Antibody side chains at a charged face of a MerR-family regulator

This site on a MerR-family transcriptional regulator from Actinomycetes posed a mixed chemical problem: several arginines and a glutamate lay beside nonpolar side chains and exposed backbone. The binder was an antibody Fv. All structures were computed, and each change's effect on binding was judged by calculation rather than measured.

Target sequence: MSEEQIIACALGGDEQADRTEQWRRLLTTAIRSEPVREGIRFVLPVEMSGQIATLAVAEQRCCPFFDFTLRLADGRLAFEVRAPAQAATLVADLFGT

Starting design: VH: EVKLEESGGGLVQPGGSMKLSCVASGFTYPYPYMNWVRQSPEKGLEWVAEIANVGDEVGTHYAESVKGRFTISRDDSKSSVYLQMNNLRPEDTGIYYCTRDDDSPFAYWGQGTLVTVSA VL: DIVLTQSPASLAVSLGQRATISCRASESVYKFFQDQLNWFQQKPGQPPKLLIYSASNLASGVPARFSGSGSGTDFSLNIHPMEEDDIAMYFCQQIAEPPFTFGGGTKLEIK

A model of the two together, with the target as the first chain:
């Protein structure tokens, strides 16, 4: 049985707008971006890995339902974010869908 | 110097099969996303297929006009991408390019290999 | 499928003047913080060459007289000043979603 959990994020309106801009600034450097099951994959220069990891940690503290994957391989970063369907509006706002 | 080089094109009758190859050289790493794009006078540039190796996942996407007839594959140990083309039709005629990203999408293209499907 | 319509189909521009080529998408190509619209140049007997990616970013090695603008569904490629080396076909491409479609092309000539 799936338990419906209340999807809650600790960011207020102004804080969410600021967080969206932080993600935009980093993710506009993506070479490729595509939907994946329950989320989005970005392929970025591997040099972006530190900044992406730092922001992902901060995001997960505020929105604990985010599942982040960082794969450093072959000179590139594959960054994936997944979240429950109930968070679809927030994902669209924060990750530019 | 980096380079993509296609091979395997030629003349084939409708209903026939052909396999194209693309060898990438001079790149430090394989790239997750590789594509085939074709060009003809009648239809211009048409994306054909994409293969992605990301983590343990291999993903493929095909143009609707080739789905079920074409198969994209890759062998990173040989720095190669392949396009198996079955049940070829006259509308498949064109120059087939292999493409790859760098720090920008679709940054590198080979010189192309001509495929002619004619009775 | 996202259809890209280029205009004009053919354009003649005097040396030193501005050439403007338009690309209109049947639906927005803005996804994941990027306008996923590329521009290519193609000279006879050669493969396409990337000029502009993500609507406005100049590709490596491309002269600064090329620029891209627009967002969402309406995009332009500008060439200023026009030079003889710029005689070519020009294509837009979207990569917002598969199939990654191309425009029909614009032939650019010297007036």
């Amino acid at each position: 049985m799936s338990e419906e959990q209340i999807i809650a994020c600790a960011l207020g309106g102004d804080e969410q707008a600021d967080r969206t801009e932080q993600w935009r600034r980093l993710l506009t450097t993506a070479i490729r971006s595509e939907p994946v099951r329950e989320g989005i994959r970005f392929v970025l220069p591997v040099e972006m890995s530190g900044q992406i990891a730092t922001l992902a940690v901060a995001e997960q503290r505020c929105c604990p339902f985010f599942d982040f994957t960082l794969r450093l391989a072959d000179g590139r970063l594959a960054f994936e974010v997944r979240a429950p369907a109930q968070a679809a509006t927030l994902v669209a706002d924060l990750f530019g869908t | 110097e980096v380079k993509l080089e296609e091979s395997g094109g030629g003349l084939v009758q409708p209903g026939g099969s052909m396999k194209l190859s693309c060898v990438a050289s001079g790149f430090t790493y394989p790239y997750p996303y590789m594509n085939w794009v074709r060009q003809s006078p009648e239809k211009g540039l048409e994306w054909v297929a994409e293969i992605a190796n990301v983590g343990d996942e291999v993903g493929t996407h095909y143009a609707e006009s080739v789905k079920g007839r074409f198969t994209i594959s890759r062998d990173d140990s040989k720095s190669s991408v392949y396009l198996q083309m079955n049940n070829l039709r006259p509308e498949d005629t064109g120059i087939y390019y292999c493409t790859r990203d760098d720090d920008s999408p679709f940054a590198y293209w080979g010189q192309g290999t001509l495929v002619t499907v004619s009775a | 499928d996202i259809v890209l319509t280029q205009s004009p189909a053919s354009l003649a521009v005097s040396l030193g003047q501005r050439a403007t080529i338009s690309c209109r998408a049947s639906e927005s190509v803005y996804k994941f913080f990027q306008d996923q619209l590329n521009w290519f140049q193609q000279k006879p007997g050669q493969p396409p060459k990337l000029l502009i990616y993500s609507a406005s970013n100049l590709a490596s090695g491309v002269p600064a007289r090329f620029s891209g603008s627009g967002s969402g569904t309406d995009f332009s490629l500008n060439i200023h000043p026009m030079e003889e080396d710029d005689i070519a076909m020009y294509f837009c491409q979207q990569i917002a979603e598969p199939p990654f479609t191309f425009g029909g092309g614009t032939k650019l000539e010297i007036k």

Numbering is sequential along each chain and follows no antibody scheme. Binder residues are marked heavy or light, and all others belong to the target.

In the starting model, heavy E50 and heavy D101 formed salt bridges with R32, while heavy D102 and heavy D103 paired with R76. Light F32 lay against the strand residues around S33, and light F33 against helical T20, W23, R24, L27 and F95. This design was the initial running best.

The first candidate combined heavy Y31->N, light I95->V and light F100->W, and ranked worse. Heavy Y31 had rested against R76, whereas asparagine found no steady partner. Light V95 lost a marginal contact with R32, and light W100 still only grazed it. Lost aromatic packing may have mattered, but the swaps were not separated.

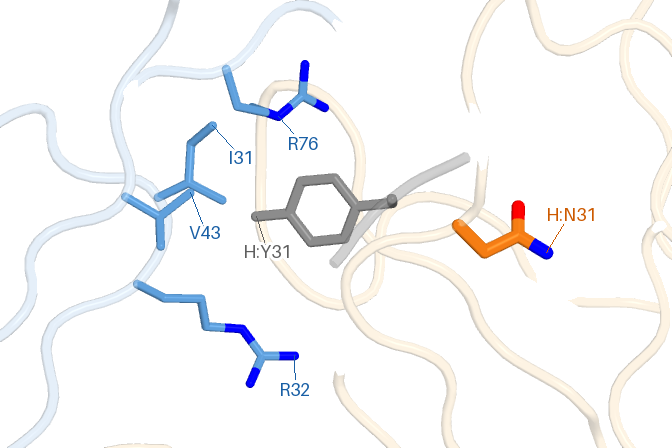
Heavy Y31->N, with the old side chain gray, the new one orange, and target I31, R32, V43 and R76 blue. Each close-up shows one of several predicted models, with close polar atoms joined by dashes; the text counts only contacts that most of the models share.

With heavy P30->D, light Q34->E and light F100->V, computed binding went down sharply. Heavy P30 had touched D74, light Q34 had hydrogen-bonded to the backbone of T28 and A30, and light F100 had grazed R32. The variant could not be placed reliably, so repulsion of the new carboxylates by D74 or backbone carbonyls remained conjecture.

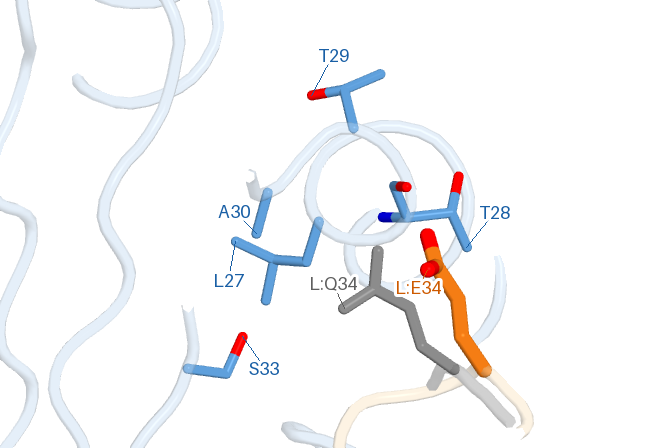
Light Q34->E laid onto the earlier pose, with target L27, T28, T29, A30 and S33.

Heavy N35->L scored far below the running best. This CDR-H1 asparagine had only brushed R32, yet leucine left no dependable model of the complex. The contacts did not explain this; the asparagine may have supported the surrounding loops.

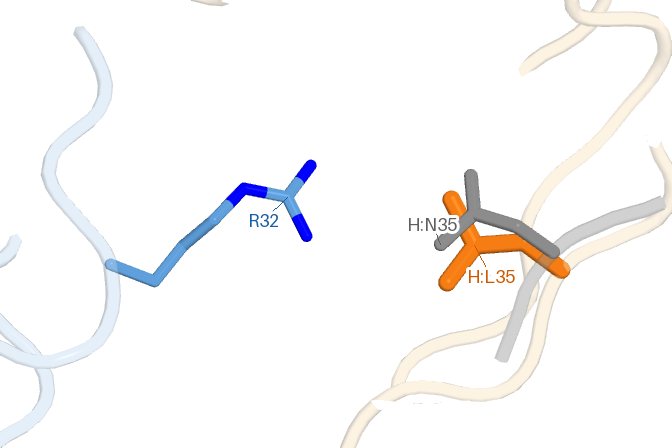
Heavy N35->L with target R32.

Heavy S104->D, in CDR-H3, weakened the modelled interaction. Both residues scarcely reached I31, but elsewhere light F33 lost its backbone hydrogen bond to G96. Another charge in this acidic loop may have acted indirectly.

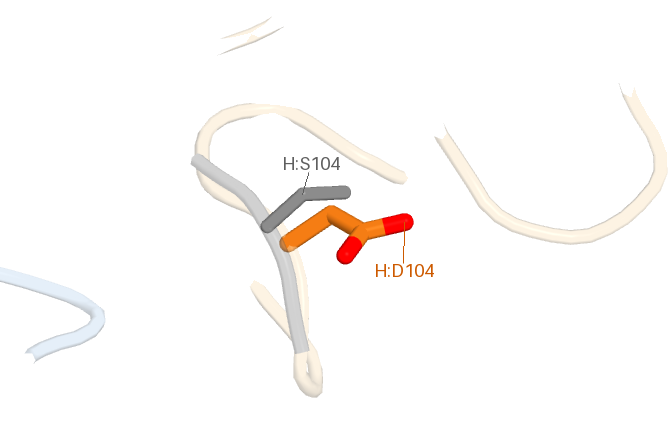
Heavy S104->D, with no target residue near enough to draw.

Light F100->R left computed binding about unchanged. The CDR-L3 phenylalanine had grazed R32; arginine formed a salt bridge with E34 but brought positive charge near R32, and heavy Y33 lost its hydrogen bond to E34. Gain and costs apparently cancelled, and the swap was not kept.

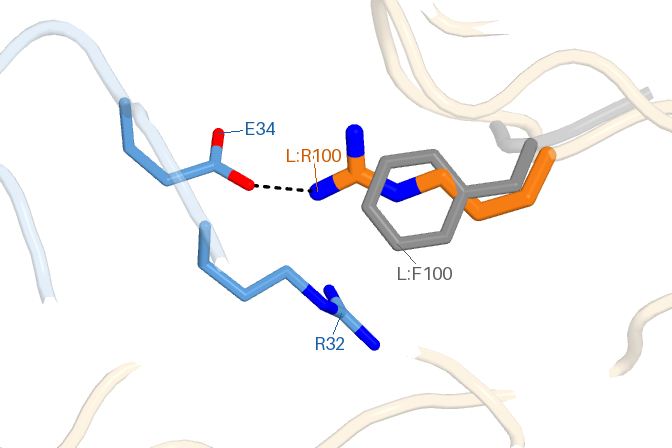
Light F100->R with target R32 and E34.

Heavy Y31->F ranked about level with the running best and was not retained. Phenylalanine kept the contact with R76 and added I31 and V43. The tyrosine hydroxyl seemed dispensable, although the broader packing brought no clear benefit.

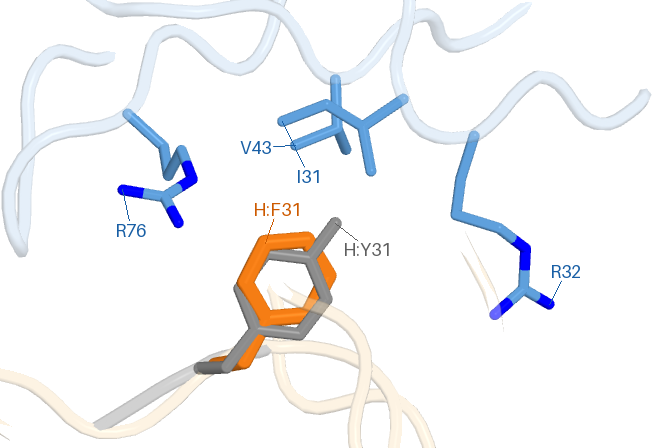
Heavy Y31->F with target I31, R32, V43 and R76.

The candidate carrying heavy D101->L, heavy F106->M and light F32->M ranked far worse and gave no trustworthy pose. Leucine could not reproduce the salt bridge from heavy D101 to R32. The methionines replaced a ring marginal to the interface at heavy 106 and an extensively packed one at light 32. Their separate effects were unresolved.

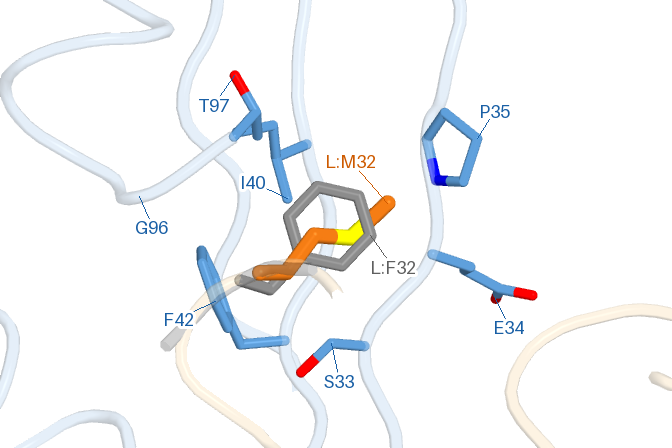
Light F32->M with target S33, E34, P35, I40, F42, G96 and T97.

Heavy E50->P was predicted to diminish binding. The CDR-H2 glutamate had paired with R32 despite lying near E34, while proline made no lasting contact. The salt bridge probably outweighed that repulsion, though proline may also have strained the backbone.

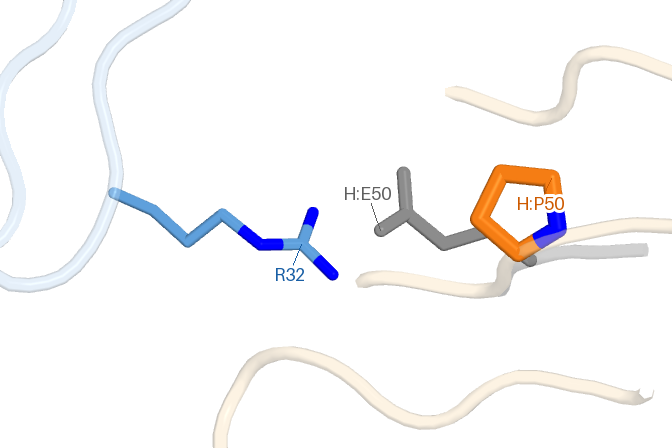
Heavy E50->P with target R32.

Together, heavy Y33->F, heavy S104->P and heavy F106->W made the modelled interaction much weaker. Phenylalanine lacked the hydroxyl with which heavy Y33 could hydrogen-bond to E34. The other positions had only skimmed I31 and R32, but proline and tryptophan could have reshaped CDR-H3. No reliable complex emerged to test either idea.

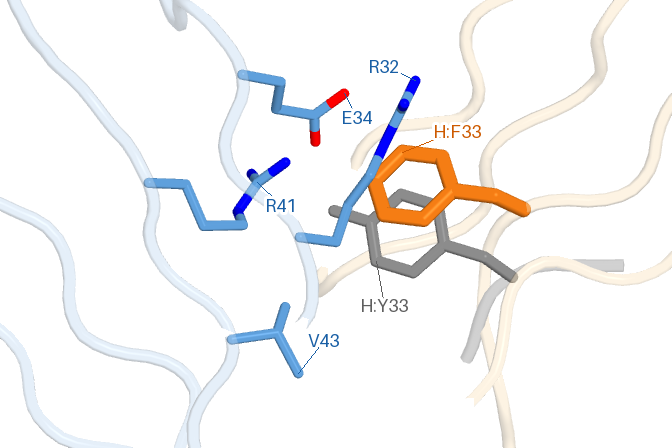
Heavy Y33->F with target R32, E34, R41 and V43.

Heavy Y33->E, heavy F106->G and light F32->G scored far below the running best, with an uncertain pose. The swaps removed aromatic rings, including that of heavy Y33 against R32, E34 and V43 and that of light F32 against I40 and F42. Lost packing and a new acid near E34 were plausible causes.

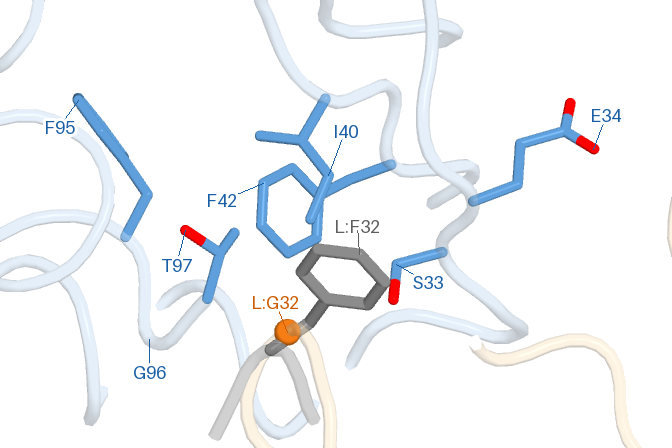
Light F32->G with target S33, E34, I40, F42, F95, G96 and T97.

With light Q34->K, computed binding went up, and this candidate became the running best. Like glutamine, the CDR-L1 lysine lay against T28 and hydrogen-bonded to the backbone of T28 and A30. The unchanged contacts did not explain the gain, but a charged donor may better suit carbonyls exposed at the end of a helix.

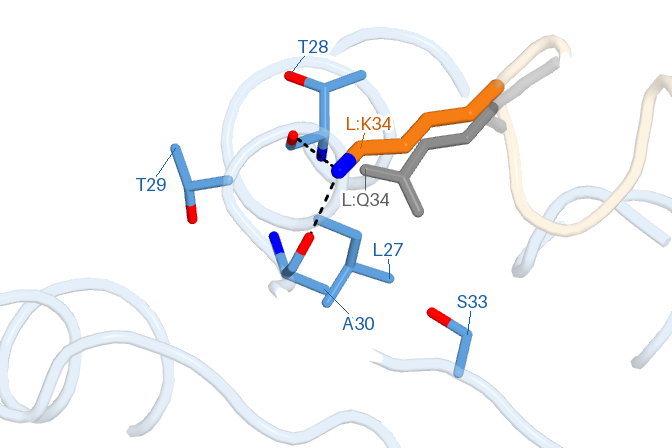
Light Q34->K with target L27, T28, T29, A30 and S33.

On that background, light F32->Y scored about the same and was set aside. Tyrosine lost P35 but preserved packing with S33, E34, I40, F42 and T97, along with the backbone hydrogen bond to G96. Either ring appeared to fit.

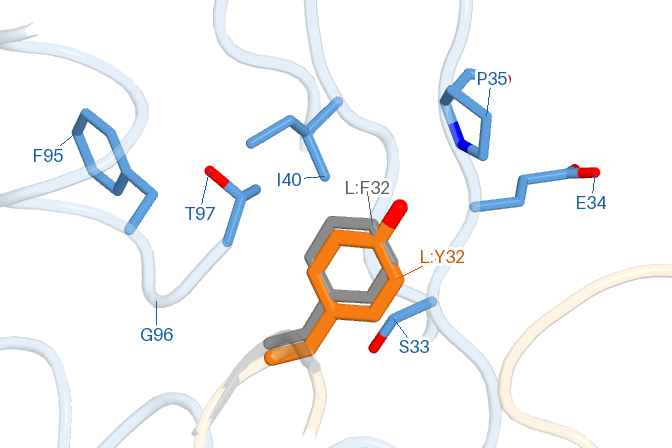
Light F32->Y with target S33, E34, P35, I40, F95, G96 and T97.

Light F32->K ranked far worse. Lysine retained the backbone bond to G96 but packed against only S33 and I40. Neighbouring light F33 lost T20 and its own bond to G96, and heavy D102 lost its backbone hydrogen bond with R76, although heavy D103 gained a salt bridge there. A flexible, charged chain seemed a poor substitute for a broad ring.

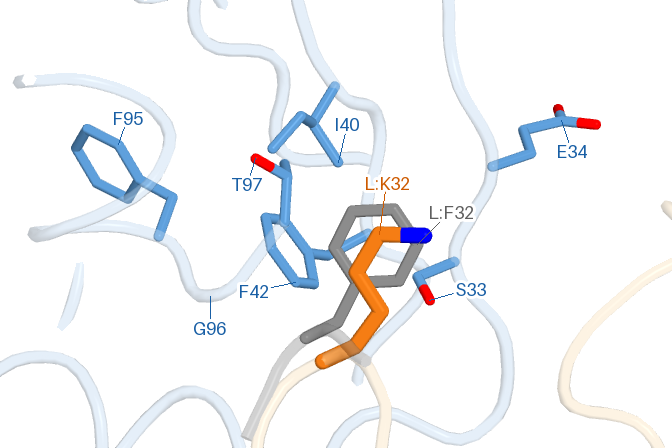
Light F32->K with target S33, E34, I40, F42, F95, G96 and T97.

Combining heavy Y31->Q, heavy E57->G and light F32->L was predicted to diminish binding greatly. Heavy Q31 hardly reached R76, and glycine removed a salt bridge from heavy E57 to R41. Light L32 kept S33 and F42 but otherwise moved to A30 and R32, losing the G96 bond. The pose shifted, and heavy D101 stopped packing against I31 and R32. No single swap could be blamed.

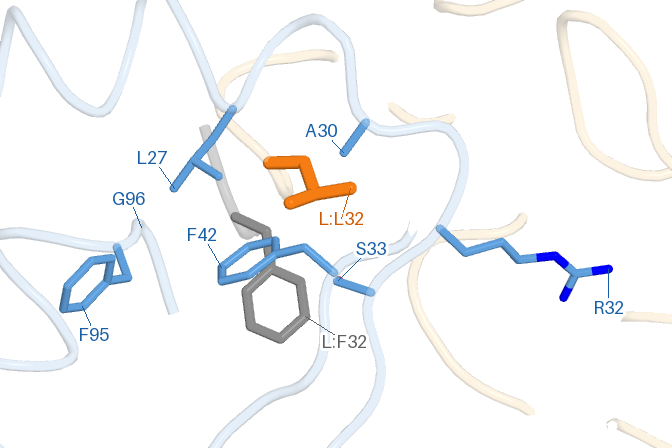
Light F32->L with target L27, A30, R32, S33, F42, F95 and G96.

After heavy Y33->K, the modelled interaction became much weaker. Lysine exchanged the tyrosine's packing and hydrogen bond for a salt bridge with E34, close to the like charge of R32. The binder shifted: heavy Y29 left D74 and G75, and heavy Y31 left R76. New salt bridges from heavy E57 to R37 and heavy D103 to R76 apparently could not compensate.

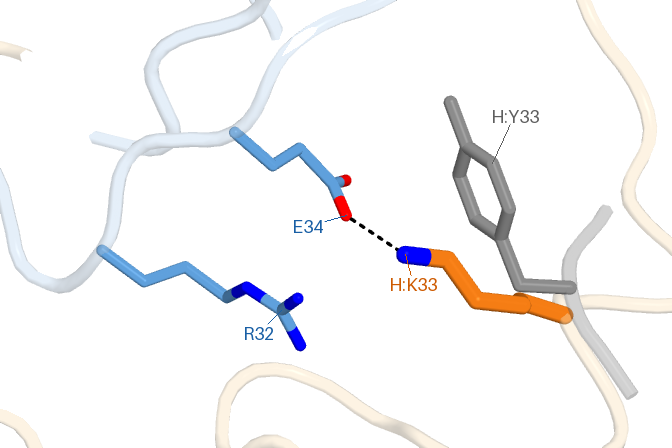
Heavy Y33->K with target R32 and E34, the old binder laid onto the new pose.

The candidate with heavy A52->N, heavy V54->F and light F32->Y ranked better and became the running best. In CDR-H2, heavy F54 extended valine's contact with R41 to V43 and A78, while heavy N52 brushed E34 and R41 where alanine had no steady partner. Light Y32 again lost P35. Elsewhere, heavy D56 gained a salt bridge with R41 and light F100 settled against R32, while light F33 lost its backbone bond to G96. Because light F32->Y alone had been neutral, the heavy swaps were the likelier source of the gain, but neither was isolated.

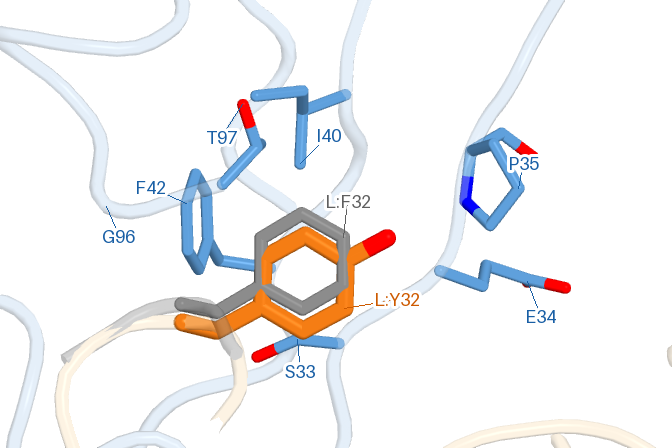
Light F32->Y with target S33, E34, P35, I40, F42, G96 and T97.

The overall best design carried light Q34->K, light F32->Y, heavy A52->N and heavy V54->F. It ranked far better than the start, with a confidently predicted interface.

Final design: VH: EVKLEESGGGLVQPGGSMKLSCVASGFTYPYPYMNWVRQSPEKGLEWVAEINNFGDEVGTHYAESVKGRFTISRDDSKSSVYLQMNNLRPEDTGIYYCTRDDDSPFAYWGQGTLVTVSA VL: DIVLTQSPASLAVSLGQRATISCRASESVYKYFKDQLNWFQQKPGQPPKLLIYSASNLASGVPARFSGSGSGTDFSLNIHPMEEDDIAMYFCQQIAEPPFTFGGGTKLEIK

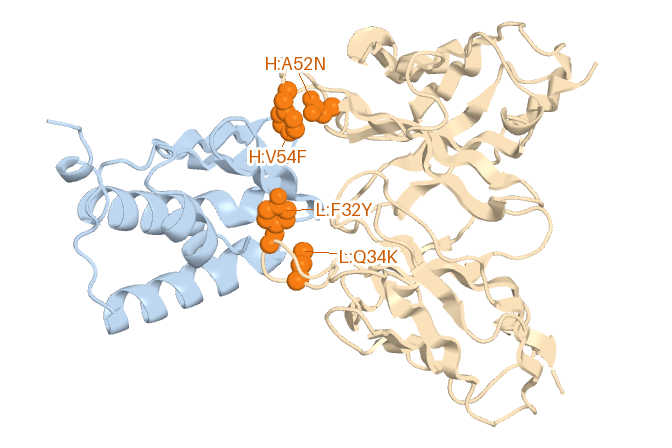
The final complex, with the target pale blue, the binder pale orange and side chains differing from the start as orange spheres.

Overall, the predictions favored aromatic packing flanked by matched charges. Light 32 suited phenylalanine or tyrosine against I40 and F42, beside the unvaried light F33 on the helical surface. Heavy 33 favored tyrosine over lysine at R32, E34 and V43, heavy 31 accepted tyrosine or phenylalanine against R76, and light 34 preferred lysine by the backbone of T28 and A30. Phenylalanine at heavy 54 with asparagine at heavy 52 was supported only in combination. Acids met the target's arginines: heavy 50 and 101 at R32, heavy 102 and 103 at R76, and heavy 56 at R41. The predictions argued against lysine at heavy 33 or light 32, proline at heavy 50, and treating heavy N35 or heavy S104 as free to change merely because they hardly touched the target.